Interviewer: The target is a cytidylate kinase-like family protein from Eubacteriales, possibly just one domain of it, and the binder is a nanobody.

Target sequence: MGTHVITIAREYGSGGRRIGMMLARELGYNYYDREIMQLASIDSGISEALFAQADERTKGFSLFRAIRAMNGGEFVPSPPDRDDFISDENLFRYQARVIQTLCDTEDCVIVGRCGDYILRERENVLKLFVHAPMDVRIDVVRDVDGLNASEAERRIRRIDKRRAEYYRCFTGQDWQDARNYDLCLNTGRMSWEQCRDLVRACMRIRFEDFDH

Starting nanobody: EVQLLESGGGLVQAGDSLRLSCAASGRTDDIYVMGWFRQAPGKEREFVAAIFWGIGIAYYADSVKGRFTISRDNAKNTVYLQMNSLKPEDTAIYYCAATERTVKDLGKLLEIMDYWGQGTQVTVSS

Structure prediction before any mutation:
Amino acid sequence: MGTHVITIAREYGSGGRRIGMMLARELGYNYYDREIMQLASIDSGISEALFAQADERTKGFSLFRAIRAMNGGEFVPSPPDRDDFISDENLFRYQARVIQTLCDTEDCVIVGRCGDYILRERENVLKLFVHAPMDVRIDVVRDVDGLNASEAERRIRRIDKRRAEYYRCFTGQDWQDARNYDLCLNTGRMSWEQCRDLVRACMRIRFEDFDH
Amino acid sequence: EVQLLESGGGLVQAGDSLRLSCAASGRTDDIYVMGWFRQAPGKEREFVAAIFWGIGIAYYADSVKGRFTISRDNAKNTVYLQMNSLKPEDTAIYYCAATERTVKDLGKLLEIMDYWGQGTQVTVSS
């Protein structure tokens, strides 16, 4: 009996993070994004909280073991270096190891962090890209961030550019290339609930042991 | 948008226990973190406990660690604060709060909360 993992890459304002949270909640899967992984990988208070709860739940335990490996001296040290690029590469390597461990040990949803690329050779993974037309994304960002249309568009373009550059830097691939993913979802044409239902159907088709 | 309703406050004696509830209603699908803050008379509002909705990780202020437990019920969109071994210093108005924003700094949870309840009074007599 194996685990199932969903990875989500997404355009800013497309609802990809929300779809990931909905999926995780409905499937009983753990939800991971950049901020959670950074906090849990670095903050000893968060790792100890996960450890304290592990007896009743297994989902935090896998991440806690990975954090202890990094902090307990089992992690192979890199040379000290102050360069931001080298720091980002070290962080990517840490997060890639965590993501591989999660894939081996739990059912989860992973948003961002090149999860699709890191897990590209895994058979138990469904890789999603979530997008929407610019006008739809502007409306979302105006509402959520309290911005006017021009400000919302600038933020969208800035964040998408950073995501595309990050992805290219660590994968050598085009972030929006459909060939990176198993399923591309357009939230300008389907509701978030319809996207969720489509993902569940795709999981049922792909994985014989998926029972949702 | 999101509405938060606290309940369970009251007057208790030192050493007693009390359980607070906070029910979220409205557009709750995007809630990232929910938590509890408190404000004693003449003091600033301070962090008590928070829970990440998606993974169930709890985080506590040092002053309550080991005595208070935060938990959630995903089906009811509700968080609970179980307060054990209450001290007179715990006397305050307890506020439920929630945010849709991702958390980058646990020390800044107060600054990122988007939604607040009206508060429930907890009074611990000696």

Where is the site?

Designer: It spans helices bearing target Arg17, Arg18, Met21, Met22, Arg25, Glu35, Ile36 and Leu39, and a strand from Asn30 to Tyr32. Numbering is sequential along each chain, not by an antibody scheme. All structures and binding effects here are computed and may be mistaken.

Interviewer: What does Asp29Tyr/Gly54Tyr do to the starting nanobody?

Designer: Asp29 in CDR1 forms salt bridges with target Arg18 and Arg25, while Gly54 in CDR2 hydrogen-bonds backbone to backbone with target Tyr31. Predicted affinity is far lower, with no reliable pose. Lost charge pairing or added bulk could be responsible.

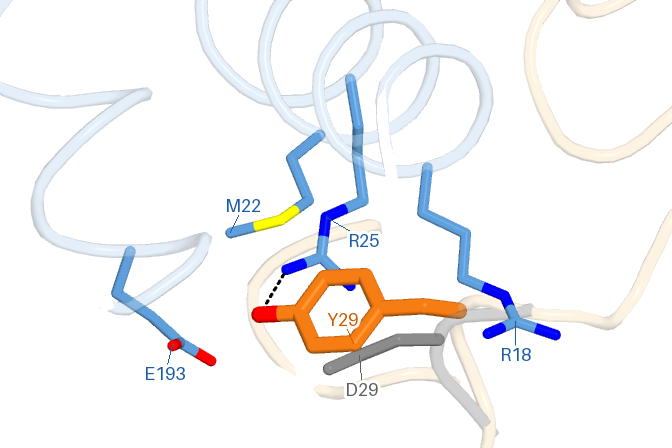
Asp29Tyr near target Arg18 and Arg25, with the old side chain gray, the new one orange and target residues blue. In every panel, a dashed line is a polar contact in that particular model; the text counts only contacts that most of the models share.

Interviewer: And Phe52Arg/Gly56Ile, both in CDR2?

Designer: Phe52 rests against target Ile36 and Leu39; Gly56 has no lasting contact. The variant ranks much worse and cannot be placed confidently. A charge probably suits that greasy patch poorly, though Ile56 may contribute.

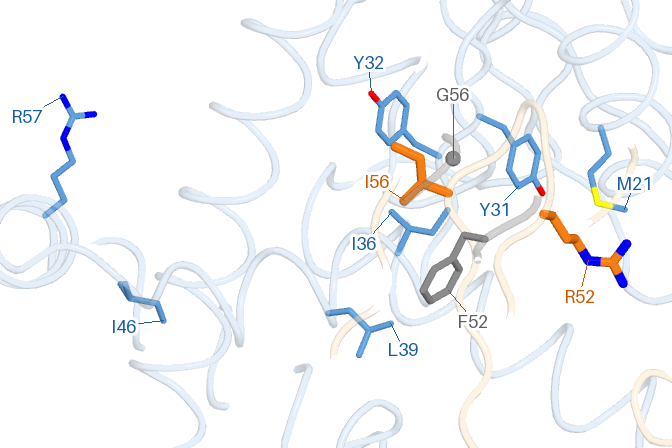
Phe52Arg/Gly56Ile with target Ile36, Leu39 and Ile46.

Interviewer: What about Thr102Ser/Lys104Phe in CDR3?

Designer: Thr102 lies against target Arg17 and Glu35, and Lys104 grazes Glu35 and Leu39. This is a predicted loss. The pose is uncertain, but removing a positive charge near the glutamate might matter.

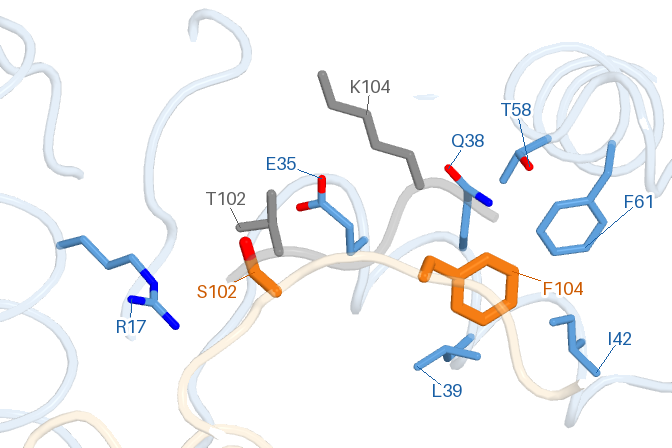
Thr102Ser/Lys104Phe with target Arg17, Glu35 and Leu39.

Interviewer: How does Tyr32Phe/Ala58Thr fare?

Designer: Binder Tyr32 in CDR1 touches target Met21, Asp33 and Ile36, hydrogen-bonding to Asp33. Ala58 in CDR2 only brushes target Ala49. The pair ranks worse, without a dependable pose. Phenylalanine lacks the hydroxyl, so I suspect the missing hydrogen bond.

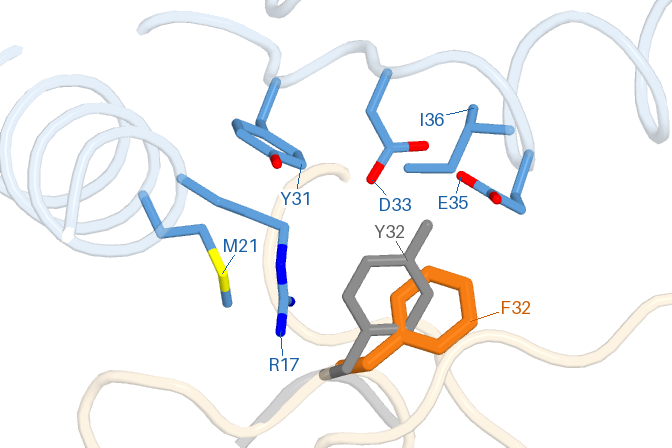
Tyr32Phe laid onto the parent's pose, near target Met21, Asp33 and Ile36.

Interviewer: What happens with Thr28Trp/Gly56Asn?

Designer: Thr28 in CDR1 skims target Arg25, and Gly56 has no steady partner. Both mutations together are predicted to be tolerated, with little change, so the parent stays. Trp28 leans on Arg25 and Asn56 makes a backbone hydrogen bond with target Gln53, apparently for no net benefit.

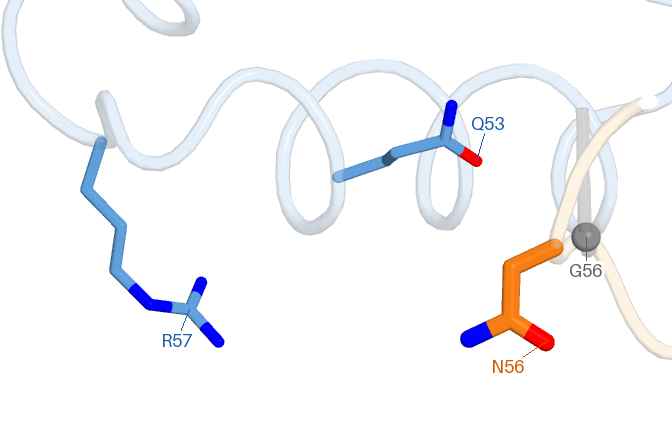
Gly56Asn with target Gln53 and Arg57.

Interviewer: And Gly54Ser/Val103Gly?

Designer: Gly54 has its backbone bond to target Tyr31, and Val103 in CDR3 contacts target Leu39. The predicted loss is large, and no pose is convincing. Glycine at 103 removes a hydrophobic side chain and may loosen the loop, but serine's share is unknown.

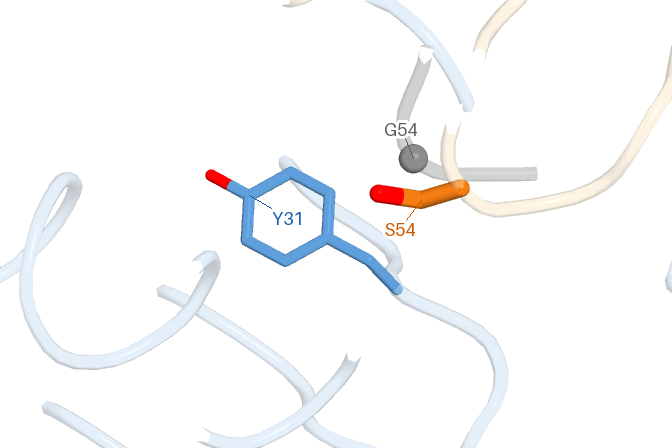
Gly54Ser beside target Tyr31.

Interviewer: What about Asp30Leu/Thr102Ser?

Designer: Asp30 in CDR1 makes a salt bridge with target Arg18, and Thr102 meets target Arg17 and Glu35. Predicted affinity is higher, and this becomes the parent. Leu30 nestles against target Arg18, Met22 and Trp192, while Ser102 retains Arg17. The pose shifts: Thr28 gains a backbone hydrogen bond with target Arg25, Asp29 loses its bridge to that arginine, and Ile57 and Val103 give up hydrophobic contacts. Leucine's nonpolar fit plausibly outweighs the lost charge pairs, though neither mutation is isolated.

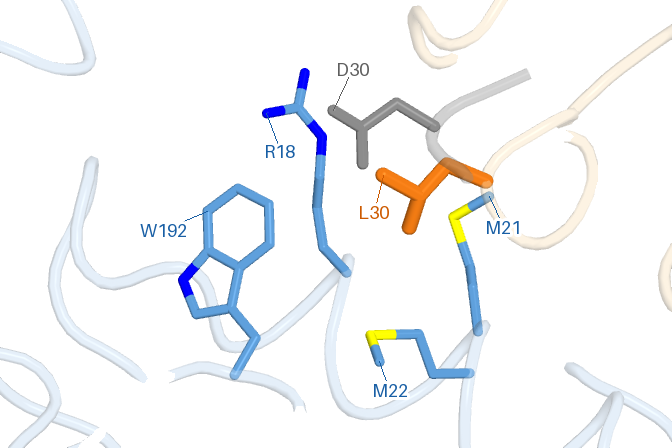
Asp30Leu with target Arg18, Met22 and Trp192.

Interviewer: From that parent, how does Phe52Met/Ser102Lys do?

Designer: Phe52 covers target Ile36 and Leu39, and Ser102 touches target Arg17. It ranks worse. Met52 keeps both contacts. Lys102 gains a salt bridge with target Glu35 but approaches target Arg10 and Arg17, where repulsion may outweigh it.

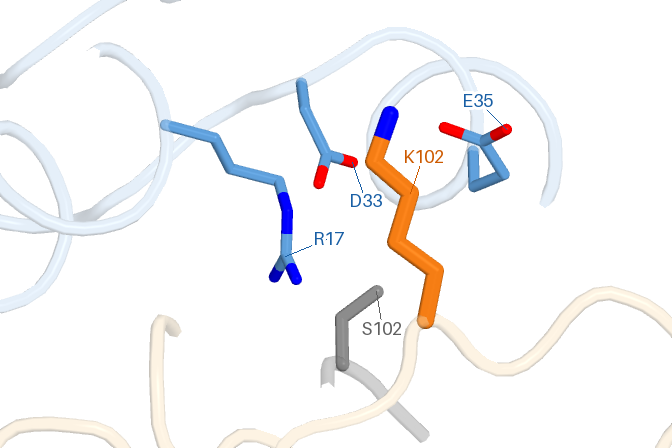
Ser102Lys with target Arg17, Asp33 and Glu35.

Interviewer: And Ile31Leu/Glu100Pro?

Designer: Ile31 in CDR1 grazes target Met21, while Glu100 in CDR3 has a backbone hydrogen bond with target Arg17. The combination is predicted to be damaging. Leu31 remains marginal and Pro100 keeps the bond, but Ser102 loses Arg17. Proline may reshape the loop, and it removes an acid near the target's arginines.

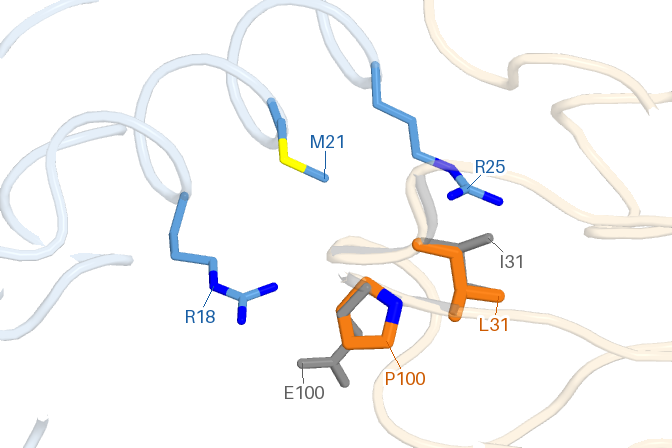
Ile31Leu/Glu100Pro near target Arg18, Met21 and Arg25, with the old binder laid onto the new pose.

Interviewer: What does Trp53Asn/Ile55His do in CDR2?

Designer: Trp53 lies against target Arg25, and Ile55 against target Asn30, Tyr32 and Ile36. Predicted affinity is much lower, with the pose unresolved. Both replacements are more polar, which probably weakens packing along the strand.

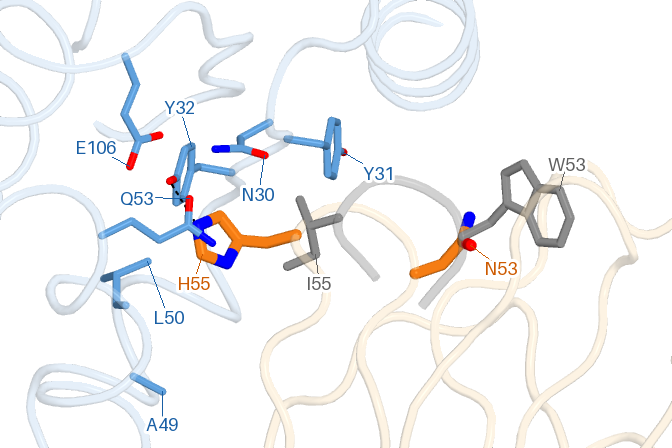
Trp53Asn/Ile55His with target Asn30, Tyr31 and Tyr32.

Interviewer: And Ile55Arg/Lys104Phe?

Designer: Ile55 has those same partners; Lys104 now touches target Glu35, close to the like-charged Arg34. This ranks far worse and yields no trustworthy pose. Arginine may be too long and charged for position 55, although Lys104Phe also appears in an earlier predicted loss.

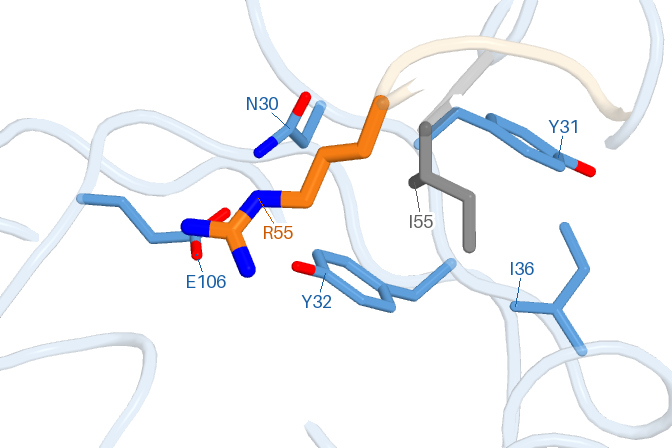
Ile55Arg laid onto the parent's pose, near target Asn30, Tyr32 and Ile36.

Interviewer: How about Ile55Phe/Ser102His?

Designer: Ile55 sits by the target strand and Ser102 by target Arg17. The result is a large predicted loss. Phe55 keeps isoleucine's partners, and His102 hydrogen-bonds to target Arg17 and Glu35. Elsewhere, Leu30 loses target Met22, binder Tyr32 loses target Tyr31, and binder Arg27 nears target Arg18. The larger rings may unseat CDR1.

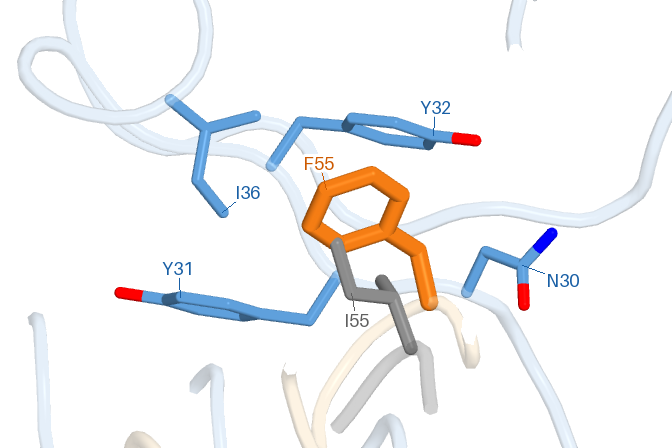
Ile55Phe with target Asn30, Tyr32 and Ile36.

Interviewer: What about Ile55Val/Tyr59Leu?

Designer: Ile55 contacts target Asn30, Tyr32 and Ile36, while Tyr59 in CDR2 now only skims target Leu39 and Ala40. The pair is predicted to be advantageous and is carried forward as the parent. Val55 keeps Tyr32 and Ile36 but drops Asn30, and Leu59 brushes target Asp43. Smaller side chains may seat more easily, though the contacts don't explain the gain.

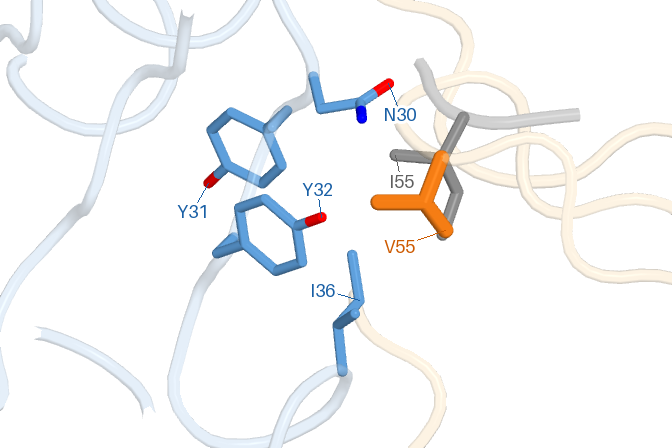
Ile55Val with target Asn30, Tyr32 and Ile36.

Interviewer: And Asp29Gln/Gly54Leu on that parent?

Designer: Asp29 now lightly touches target Met21, Met22 and Arg25, and Gly54 still bonds to target Tyr31. The ranking is about level, so the parent stays. Gln29 is equally peripheral. Leu54 preserves the backbone bond and adds contact with target Met21, Arg25 and Tyr31, suggesting room for a side chain in this pose.

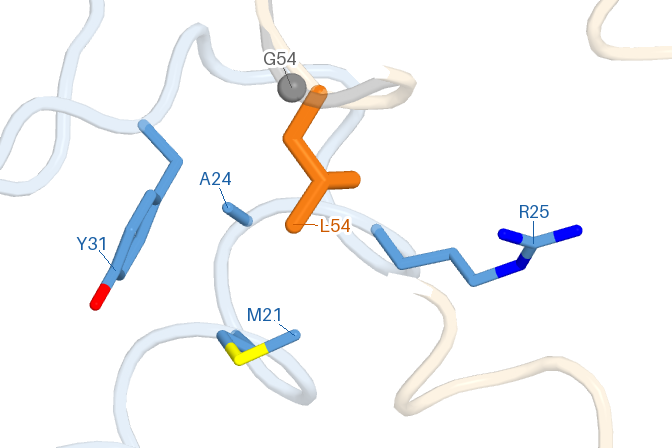
Gly54Leu with target Met21, Arg25 and Tyr31.

Interviewer: What happens with Gly54Pro/Leu106Phe?

Designer: Gly54 supplies that backbone bond, and Leu106 in CDR3 meets target Leu39. Predicted affinity is lower. Phe106 touches target Gln38 and Leu39. Pro54 contacts target Tyr31 and Ile36, but the hydrogen bond disappears, as does binder Tyr32's contact with Tyr31. Proline has no backbone NH to donate, a likely contributor.

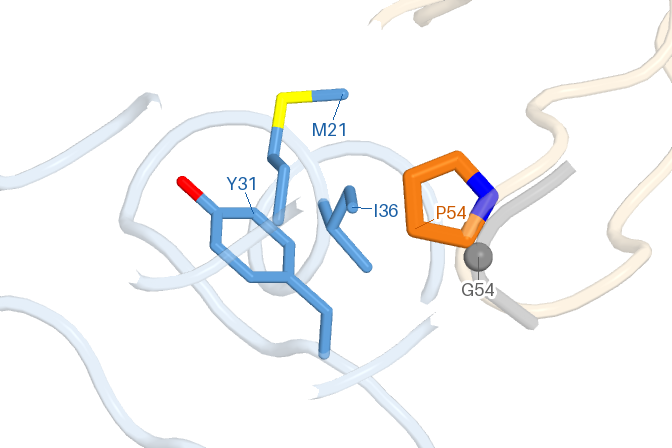
Gly54Pro with target Met21, Tyr31 and Ile36.

Interviewer: And Tyr32Ile/Leu106Arg?

Designer: Binder Tyr32 contacts target Met21, Tyr31 and Ile36 and hydrogen-bonds to Asp33; Leu106 rests on target Leu39. This is predicted to be severely damaging, with no settled pose. Losing the ring and hydroxyl, or putting charge against Leu39, could each explain it.

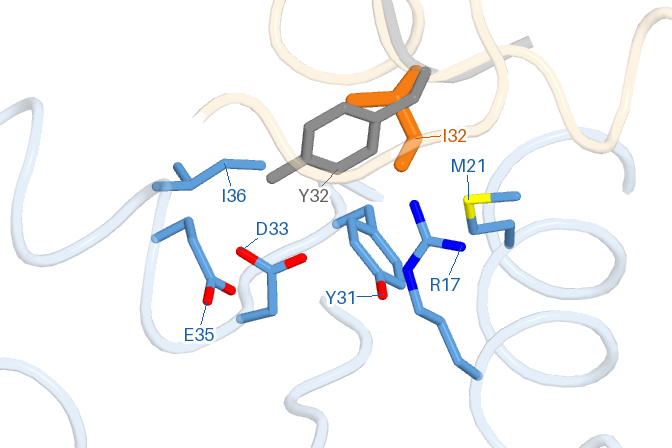
Tyr32Ile laid onto the parent's pose, near target Met21, Tyr31, Asp33 and Ile36.

Interviewer: Which design ranks best overall?

Designer: The one carrying Asp30Leu/Ile55Val/Tyr59Leu/Thr102Ser. It ranks far better than the start, with moderate confidence in its predicted interface.

Its sequence is: EVQLLESGGGLVQAGDSLRLSCAASGRTDLIYVMGWFRQAPGKEREFVAAIFWGVGIALYADSVKGRFTISRDNAKNTVYLQMNSLKPEDTAIYYCAATERSVKDLGKLLEIMDYWGQGTQVTVSS

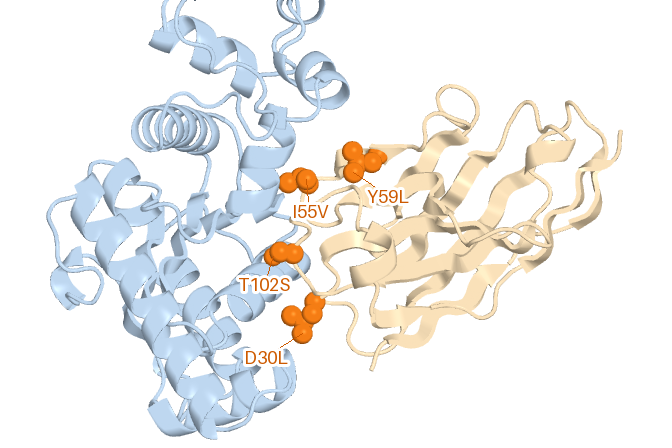
The final complex, with the target pale blue, the binder pale orange and side chains that differ from the start as orange spheres.

Interviewer: So what does this target want from a binder?

Designer: Mutations come in pairs, so individual preferences are inferences. The predictions favor hydrophobic coverage: Leu30 against target Arg18 and Met22, Phe52 and a compact Val55 around target Ile36, Trp53 on target Arg25, and Leu106 on target Leu39. They favor tyrosine at binder position 32, bonded to target Asp33, and a backbone at 54 able to bond with target Tyr31.

Around these, the best design pairs Arg27 with target Glu193, Glu100 with target Arg18 and Lys104 with target Glu35, while a small Ser102 hydrogen-bonds to target Arg17. The predictions argue against arginine at 52, 55 or 106, rings at 55, large side chains at 102, and proline at 54 or 100, even where such residues add contacts.